Reading the interface of a minibinder against a MarR-type protein

A phenylalanine sits among the aliphatic side chains of one helix in the target, an HTH marR-type domain-containing protein from the Terrabacteria group. A 72-residue minibinder meets this patch and its surroundings mainly through its first two helices. All structures and binding effects described here come from computation, not measurement.

Target sequence: MNDTRHTLNELLVDLFNYILLIEEKNLRDQGVSLSMTEVHILEAIDKSESKMMSAIAKRLMVTQGTLTVSASKLVKKGYVERVKDERDKRIVRLQLTDRAVHVLEVHNDFHAKMIDKLLNELELDKEQELIQSLRNLMDFFKSHY

Starting binder: SEASKKAKHFNWFAQLIIEIGAKIEDEKKLDKFLDIMARGLLALAGNPDPTDEEVDRLARSMRAGVDELRRQ

Every mutation is in the binder. Each trial modifies the incumbent, the best design so far, and is compared with it.

In helix 1, binder Trp12 lies against target Ile19, Leu20, Glu23, His40 and His107, hydrogen-bonding to His40. Does Trp12→Tyr give better predicted affinity than the starting design has? Yes, and the variant becomes the incumbent. The tyrosine still touches target His40 but hydrogen-bonds to Glu23 and His111, suggesting that a hydroxyl-bearing ring suits this partly polar pocket.

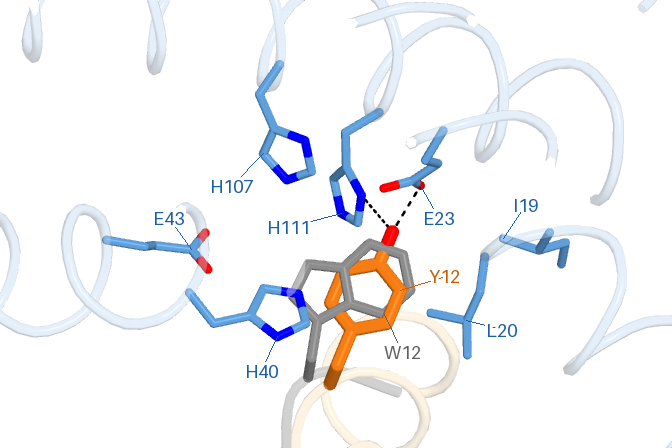
Trp12→Tyr, with the old side chain gray, the new one orange, and target residues including Glu23, His40 and His111 blue. Throughout, dashed lines are the polar contacts of just the one model drawn; the text counts only contacts that most of the models share.

Binder Met37, in helix 2, rests on target Leu12. True or false: Met37→Ile weakens predicted binding. True, by a large margin, and methionine stays. No reliable pose emerges, so contacts cannot explain the loss, though a shorter, branched side chain may fit poorly where flexible methionine reaches.

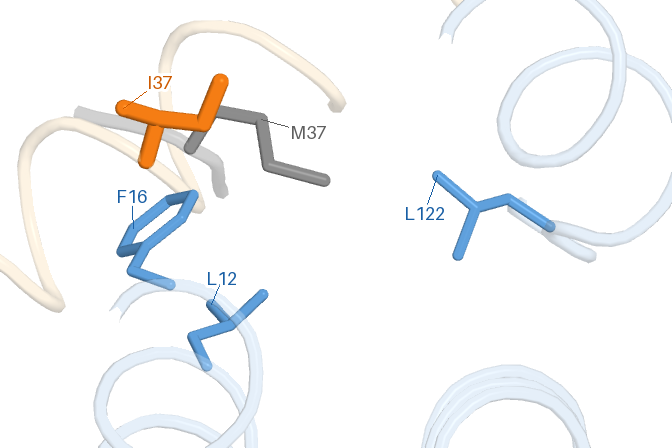
Met37→Ile, laid onto the earlier design's pose, near target Leu12, Phe16 and Leu122.

Binder Glu19, in helix 1, hydrogen-bonds to target His111 and touches Ile115, while binder Ala43, in helix 2, grazes target Asn9 and Val13. Is Glu19→Lys with Ala43→Gln predicted to be affinity-enhancing, affinity-reducing or affinity-neutral? Strongly affinity-reducing, and both are dropped. The binder cannot be placed with confidence. Charge reversal or added bulk could be responsible, but the pair does not separate them.

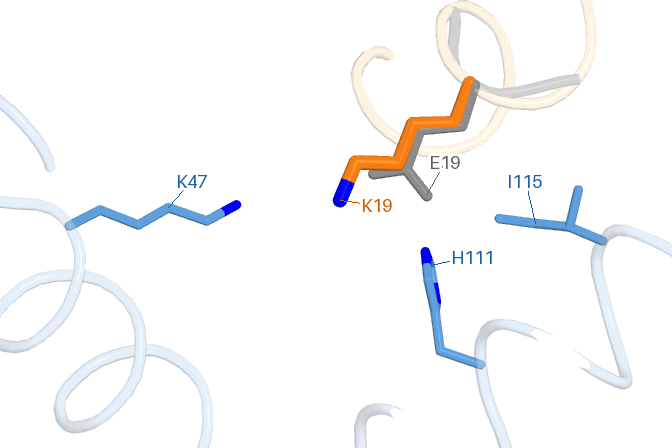
Glu19→Lys, superimposed on the earlier design's pose, near target Lys47, His111 and Ile115.

Binder Leu44, in helix 2, contacts target Val13 and Phe16, and binder Glu19 still bonds to target His111. With Glu19→Ser and Leu44→Met, would the modelled binder hold on more firmly? No, far less firmly, so the incumbent stands. Serine loses the hydrogen bond and only brushes target Ile115, while methionine keeps target Phe16 but loses Val13. Either loss could matter.

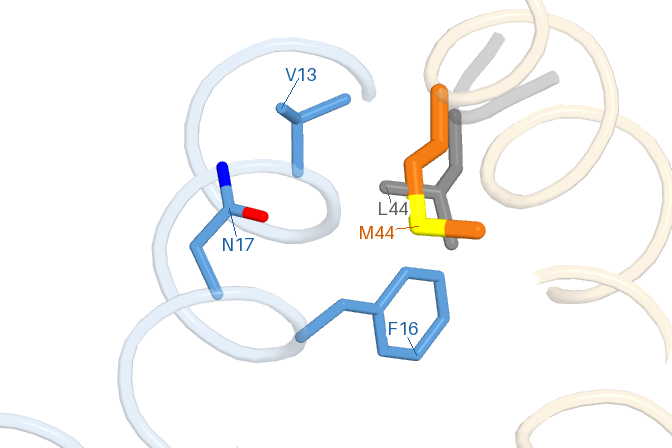
Leu44→Met beside target Val13, Phe16 and Asn17.

Binder Lys29, in helix 2, makes only glancing contact with target loop residues Leu124 and Asp125. Is predicted binding preserved in the Lys29→Asn variant? No, it is greatly reduced, and lysine stays. There is no dependable pose, and such faint contacts do not explain the drop. Asparagine's low preference for helices may contribute.

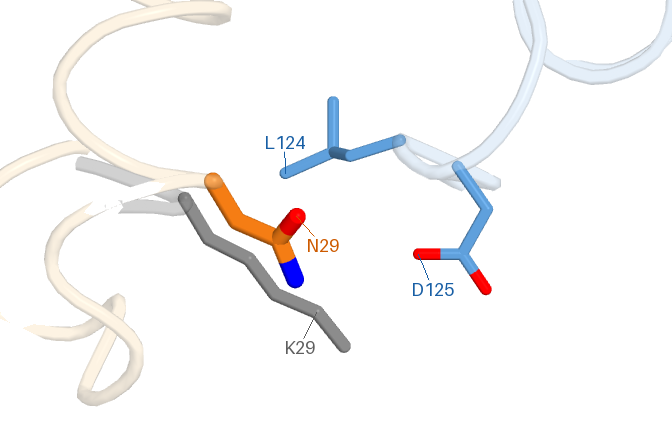
Lys29→Asn near target Leu124 and Asp125.

Binder Ile20, in helix 1, nestles against target Ile115, Leu118 and Leu119, while binder Arg39, in helix 2, touches the like-charged target Arg5. Does Ile20→Leu with Arg39→Ser give better predicted affinity than the incumbent has? No, far poorer affinity, and the pair is rejected. Without a trustworthy pose, the contacts offer no explanation, and neither mutation can be blamed individually.

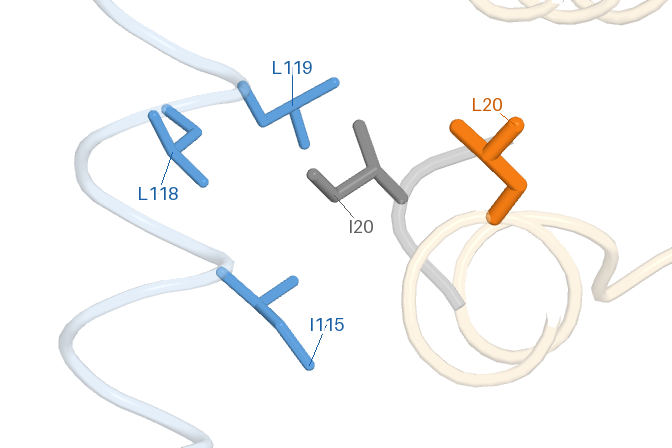
Ile20→Leu, overlaid on the earlier design's pose, with target Ile115, Leu118 and Leu119.

Binder Arg39 thus remains beside target Arg5, and binder Leu44 against target Val13 and Phe16. True or false: Arg39→Ser with Leu44→Trp weakens predicted binding. False, it becomes stronger, and both are carried forward. Serine hydrogen-bonds to target Asn9, while tryptophan keeps leucine's contacts and hydrogen-bonds to target Asn17. Relief of charge repulsion and a broader packing surface may both help. Helix 1 contacts also shift, with binder Lys8 reaching target Thr37 and Val62.

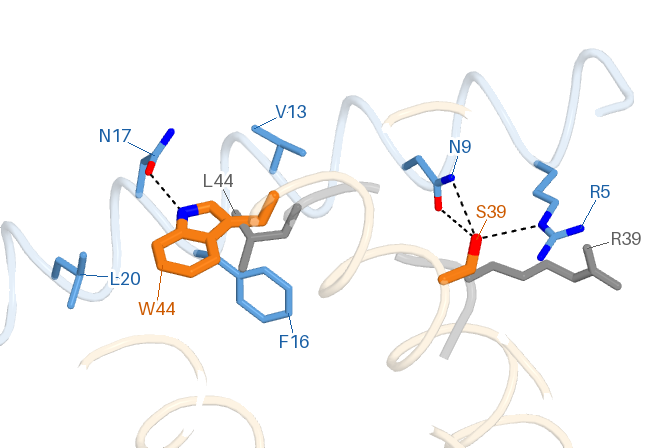
Leu44→Trp and Arg39→Ser with target Arg5, Asn9, Val13, Phe16 and Asn17.

Binder Lys8 now leans on target Thr37 and Val62. Which category fits the predicted effect of Lys8→Val: affinity-enhancing, affinity-reducing or affinity-neutral? Affinity-enhancing, and valine joins the incumbent. It meets target Thr37, His40 and Leu60, and neighbouring binder His9 gains a hydrogen bond to target Thr37. A compact, uncharged side chain probably settles better on this surface.

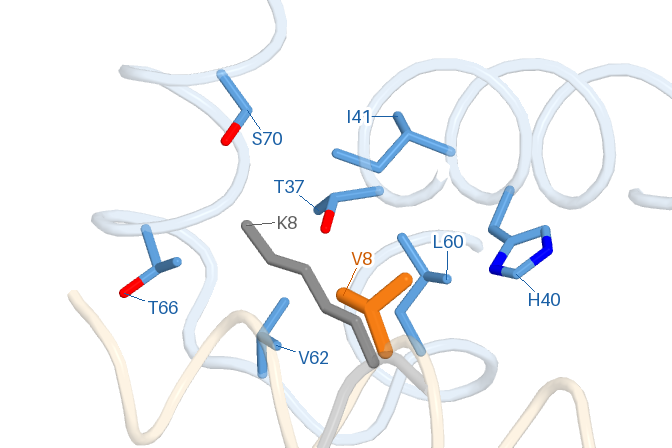
Lys8→Val among target Thr37, His40, Leu60 and Val62.

Binder Val8 touches target Thr37, His40 and Leu60. With Val8→Ile, would the modelled binder grip the target more firmly? No, about as firmly as before, so valine remains. Isoleucine keeps those contacts and adds target Ile41 and Val62. There appears to be room for the extra carbon, but little reward for it.

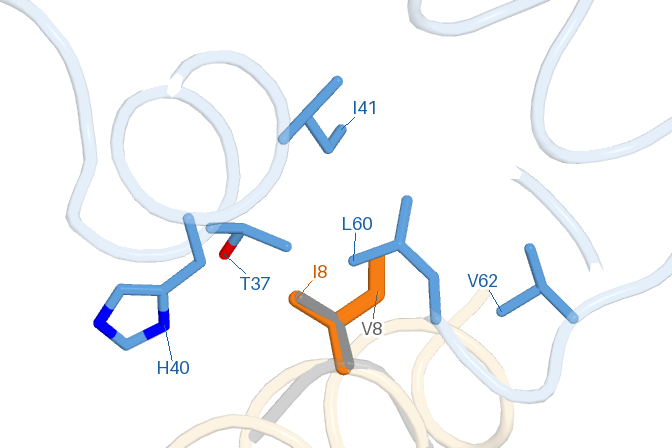
Val8→Ile with target Thr37, His40, Ile41, Leu60 and Val62.

Near the start of helix 1, binder Ser4 scarcely reaches target Val62 and Thr66. Is predicted binding preserved in the Ser4→Phe variant? Preserved and improved, and phenylalanine is kept. Its ring lies against target Ile41, Val62, Thr66, Leu67 and Ser70, apparently filling a largely nonpolar hollow that serine leaves empty.

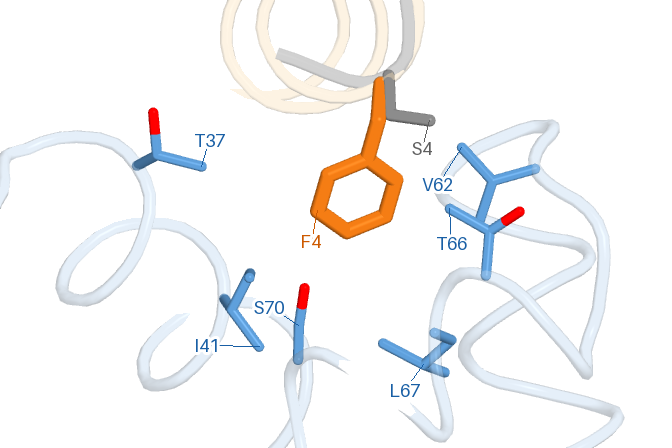
Ser4→Phe among target Ile41, Val62, Thr66, Leu67 and Ser70.

Binder Gly40, in helix 2, makes a backbone hydrogen bond to target Asn9. Does Gly40→Ile give better predicted affinity than the incumbent has? No, far poorer affinity, and glycine stays. Isoleucine touches target Asn9, Leu12 and Phe16, but the binder loses contacts elsewhere with target Leu119, Asp125 and Leu130. The added side chain probably acts as a wedge where the helices need to lie close.

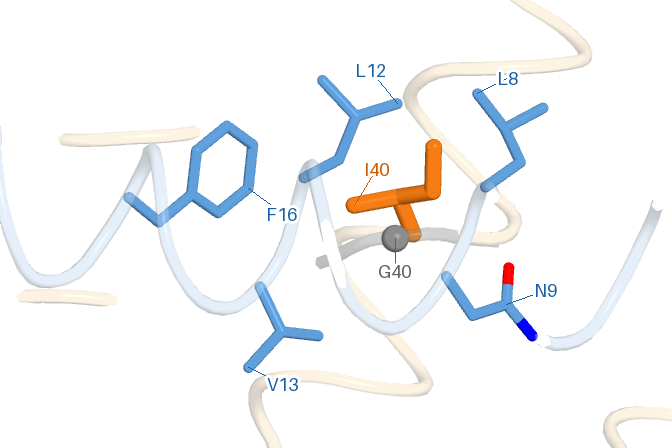
Gly40→Ile facing target Leu8, Asn9, Leu12, Val13 and Phe16.

Binder Pro48, in the loop after helix 2, skims target Met1 and Asn9. True or false: Pro48→Val weakens predicted binding. False; it barely shifts, and proline is retained. Valine only brushes target Asn9, which suggests that this position is too peripheral to contribute much.

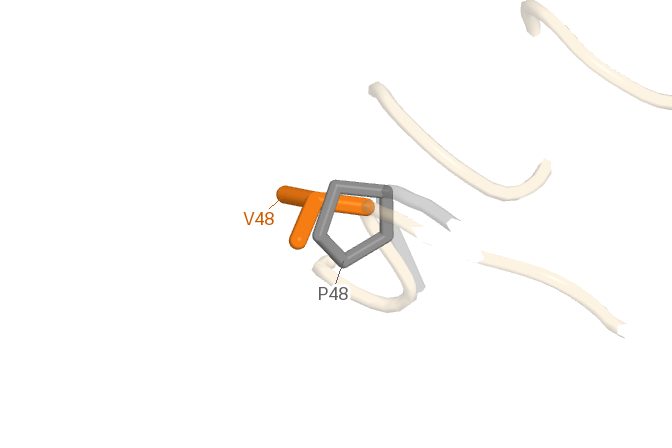
Pro48→Val, with no target residue close enough to be drawn.

In the same loop, binder Asp49 rests against target Met1. Is Asp49→Asn expected to enhance affinity, reduce it or be neutral? It is about neutral, and aspartate stays. Asparagine makes only faint contact with target Met1, so neither the negative charge nor that packing seems important.

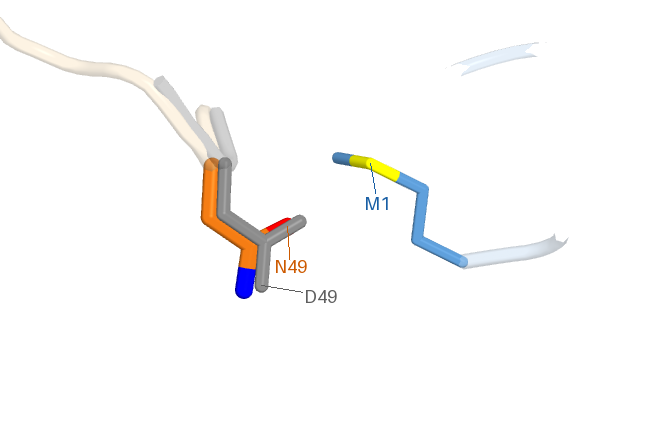
Asp49→Asn beside target Met1.

Binder Ile20 still sits against target Ile115, Leu118 and Leu119. With Ile20→Leu alone, would the modelled binder hold on more firmly? No, about as firmly, and isoleucine remains. Leucine covers the same hydrophobic patch, although a little packing is lost elsewhere. Its earlier failure alongside Arg39→Ser may therefore reflect that combination or that version of the binder, since leucine is tolerated here.

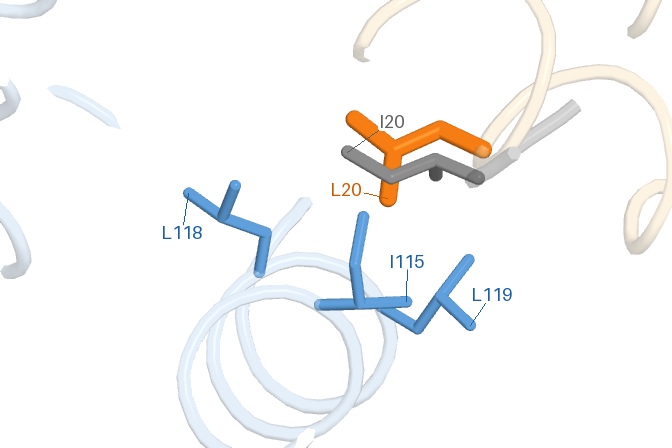
Ile20→Leu against target Ile115, Leu118 and Leu119.

Binder Phe13, in helix 1, contacts target Phe16, Ile19 and Leu20, while binder Trp44 covers target Val13 and Phe16 and bonds to Asn17. Is predicted binding preserved with Phe13→Trp and Trp44→Gln? No, it is reduced, and neither is kept. The new tryptophan loses target Ile19, while glutamine retains the partners of position 44, hydrogen bond included. A poorer ring fit at 13 or less nonpolar surface at 44 could account for the result.

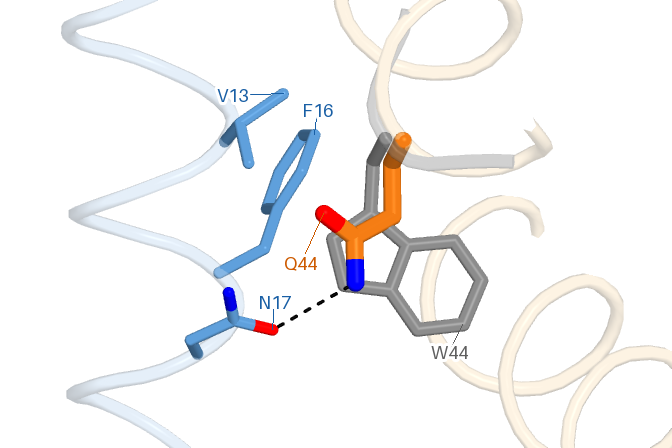
Trp44→Gln with target Val13, Phe16 and Asn17.

Binder Gln15, in helix 1, hydrogen-bonds to target Arg59. Binder Lys32, in helix 2, touches target Leu124 and bonds to the backbone there and at Asp125. Is Gln15→Asp with Lys32→Phe predicted to be affinity-enhancing, affinity-reducing or affinity-neutral? Affinity-enhancing, and both enter the incumbent. Aspartate forms salt bridges with target Lys47 and Arg59, while phenylalanine lies against target Leu124, Lys126, Glu127 and Leu130. Target Arg5 also switches its salt bridge from binder Asp52 to binder Asp35. Charge pairing and ring burial are both plausible contributors, but their shares are unknown.

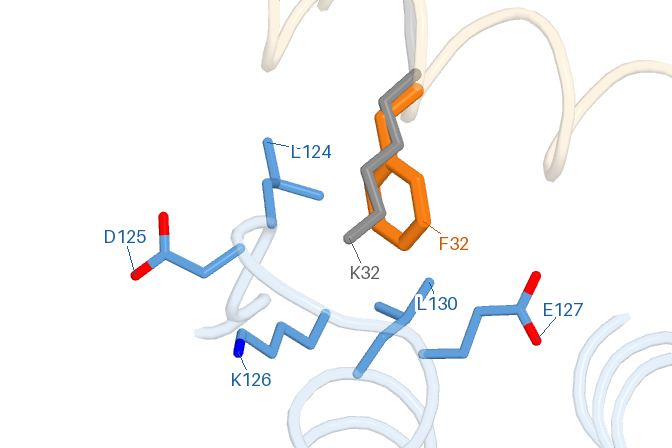
Lys32→Phe beside target Leu124, Asp125, Lys126, Glu127 and Leu130.

Binder Phe4 occupies the hollow lined by target Ile41, Val62, Thr66, Leu67 and Ser70, and binder Gly40 keeps its backbone bond to target Asn9. Does Phe4→Tyr with Gly40→His give better predicted affinity? No, far poorer affinity, so the incumbent stands. Tyrosine keeps the ring's contacts and hydrogen-bonds to target Ser70. Histidine meets target Leu8, Asn9 and Leu12 and bonds to Asn9, but binder Asp35, Ser39 and Ala43 lose interactions. Crowding at 40 is the likelier cause, given Gly40→Ile, though tyrosine is not tested alone.

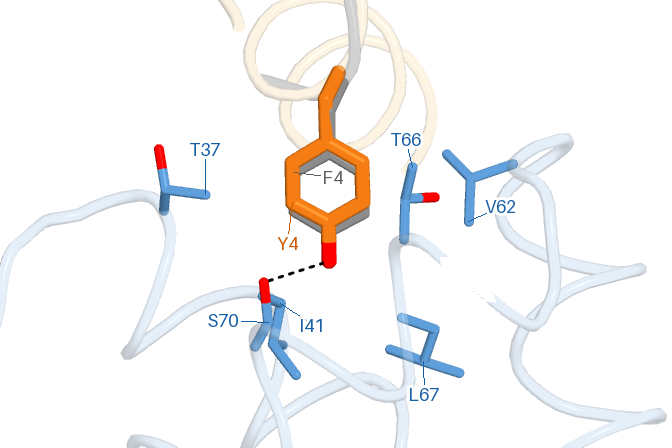
Phe4→Tyr among target Ile41, Val62, Thr66, Leu67 and Ser70.

In the current incumbent, binder Val8 contacts target Thr37, His40 and Ile41. True or false: Val8→Ile weakens predicted binding in this setting. False; it hardly moves, and valine again stays. Isoleucine adds target Leu60, but valine seems already to supply the useful packing.

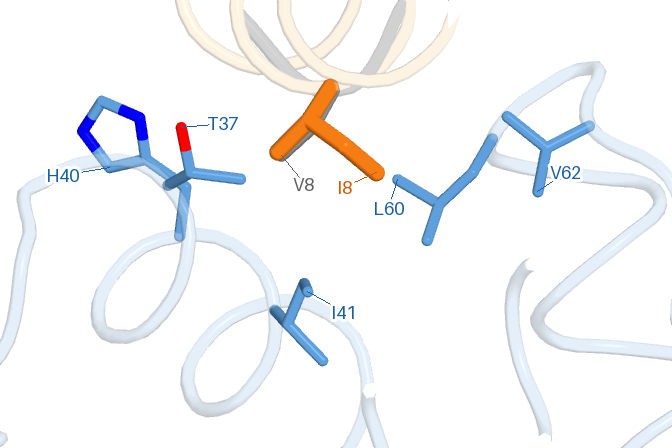
Val8→Ile near target Thr37, His40, Ile41 and Leu60.

Binder His9, in helix 1, touches target Leu20, Met36 and Thr37 and hydrogen-bonds to Thr37 and His40. Binder Glu19 now forms a salt bridge with target Lys47 besides engaging His111 and Ile115. With His9→Ser and Glu19→Asp, would the modelled binder hold on more firmly? No, about as firmly as before, and neither is adopted. Serine only grazes target Leu20 and His40, while aspartate keeps target His111 and Ile115 but loses the salt bridge. Binder Tyr12 also loses its bond to target Glu23. The contacts do not explain why these losses cost so little.

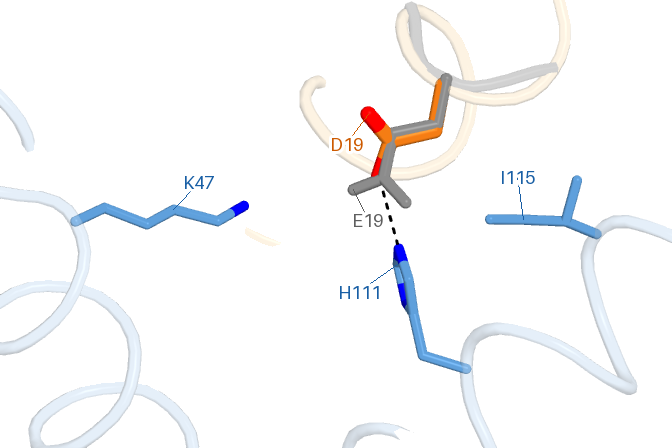
Glu19→Asp with target Lys47, His111 and Ile115.

The best design overall carries Ser4→Phe, Lys8→Val, Trp12→Tyr, Gln15→Asp, Lys32→Phe, Arg39→Ser and Leu44→Trp. It is predicted to bind far better than the start, with a confidently modelled interface.

Final binder: SEAFKKAVHFNYFADLIIEIGAKIEDEKKLDFFLDIMASGLLAWAGNPDPTDEEVDRLARSMRAGVDELRRQ

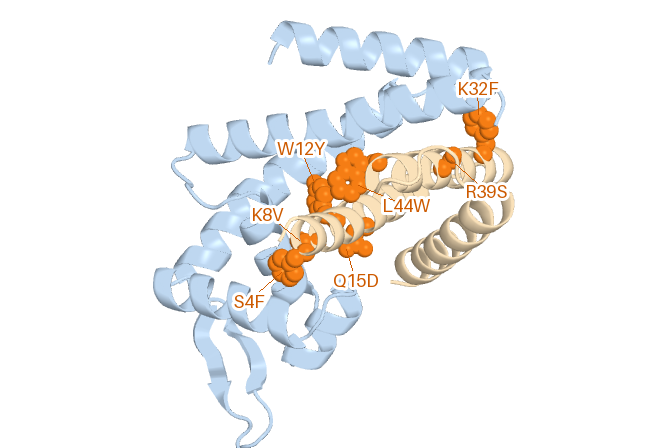
The whole final complex, with the target pale blue, the binder pale orange, and side chains that differ from the start as orange spheres.

Along binder helix 1, the predictions favor phenylalanine at 4 for the hollow around target Ile41 and Leu67, a branched nonpolar residue at 8, and tyrosine at 12 facing target Glu23 and His111. Each is supported by a single mutation. At binder position 20, isoleucine suits the patch around target Leu118, while leucine's success may depend on its setting.

Paired mutations give less direct support for an acid at binder position 15 near target Lys47 and Arg59, an aromatic ring at 32 beside target Leu124, and a small, neutral polar residue at 39 near target Arg5 and Asn9. They also favor binder Phe13 and Trp44 around target Phe16, and an acid at binder position 19 that can bond to target His111.

The loop changes at binder positions 48 and 49 make little difference. The predictions favor keeping binder Met37 over isoleucine and Lys29 over asparagine, and avoiding bulk at Gly40, where new local contacts come at the expense of the surrounding interface.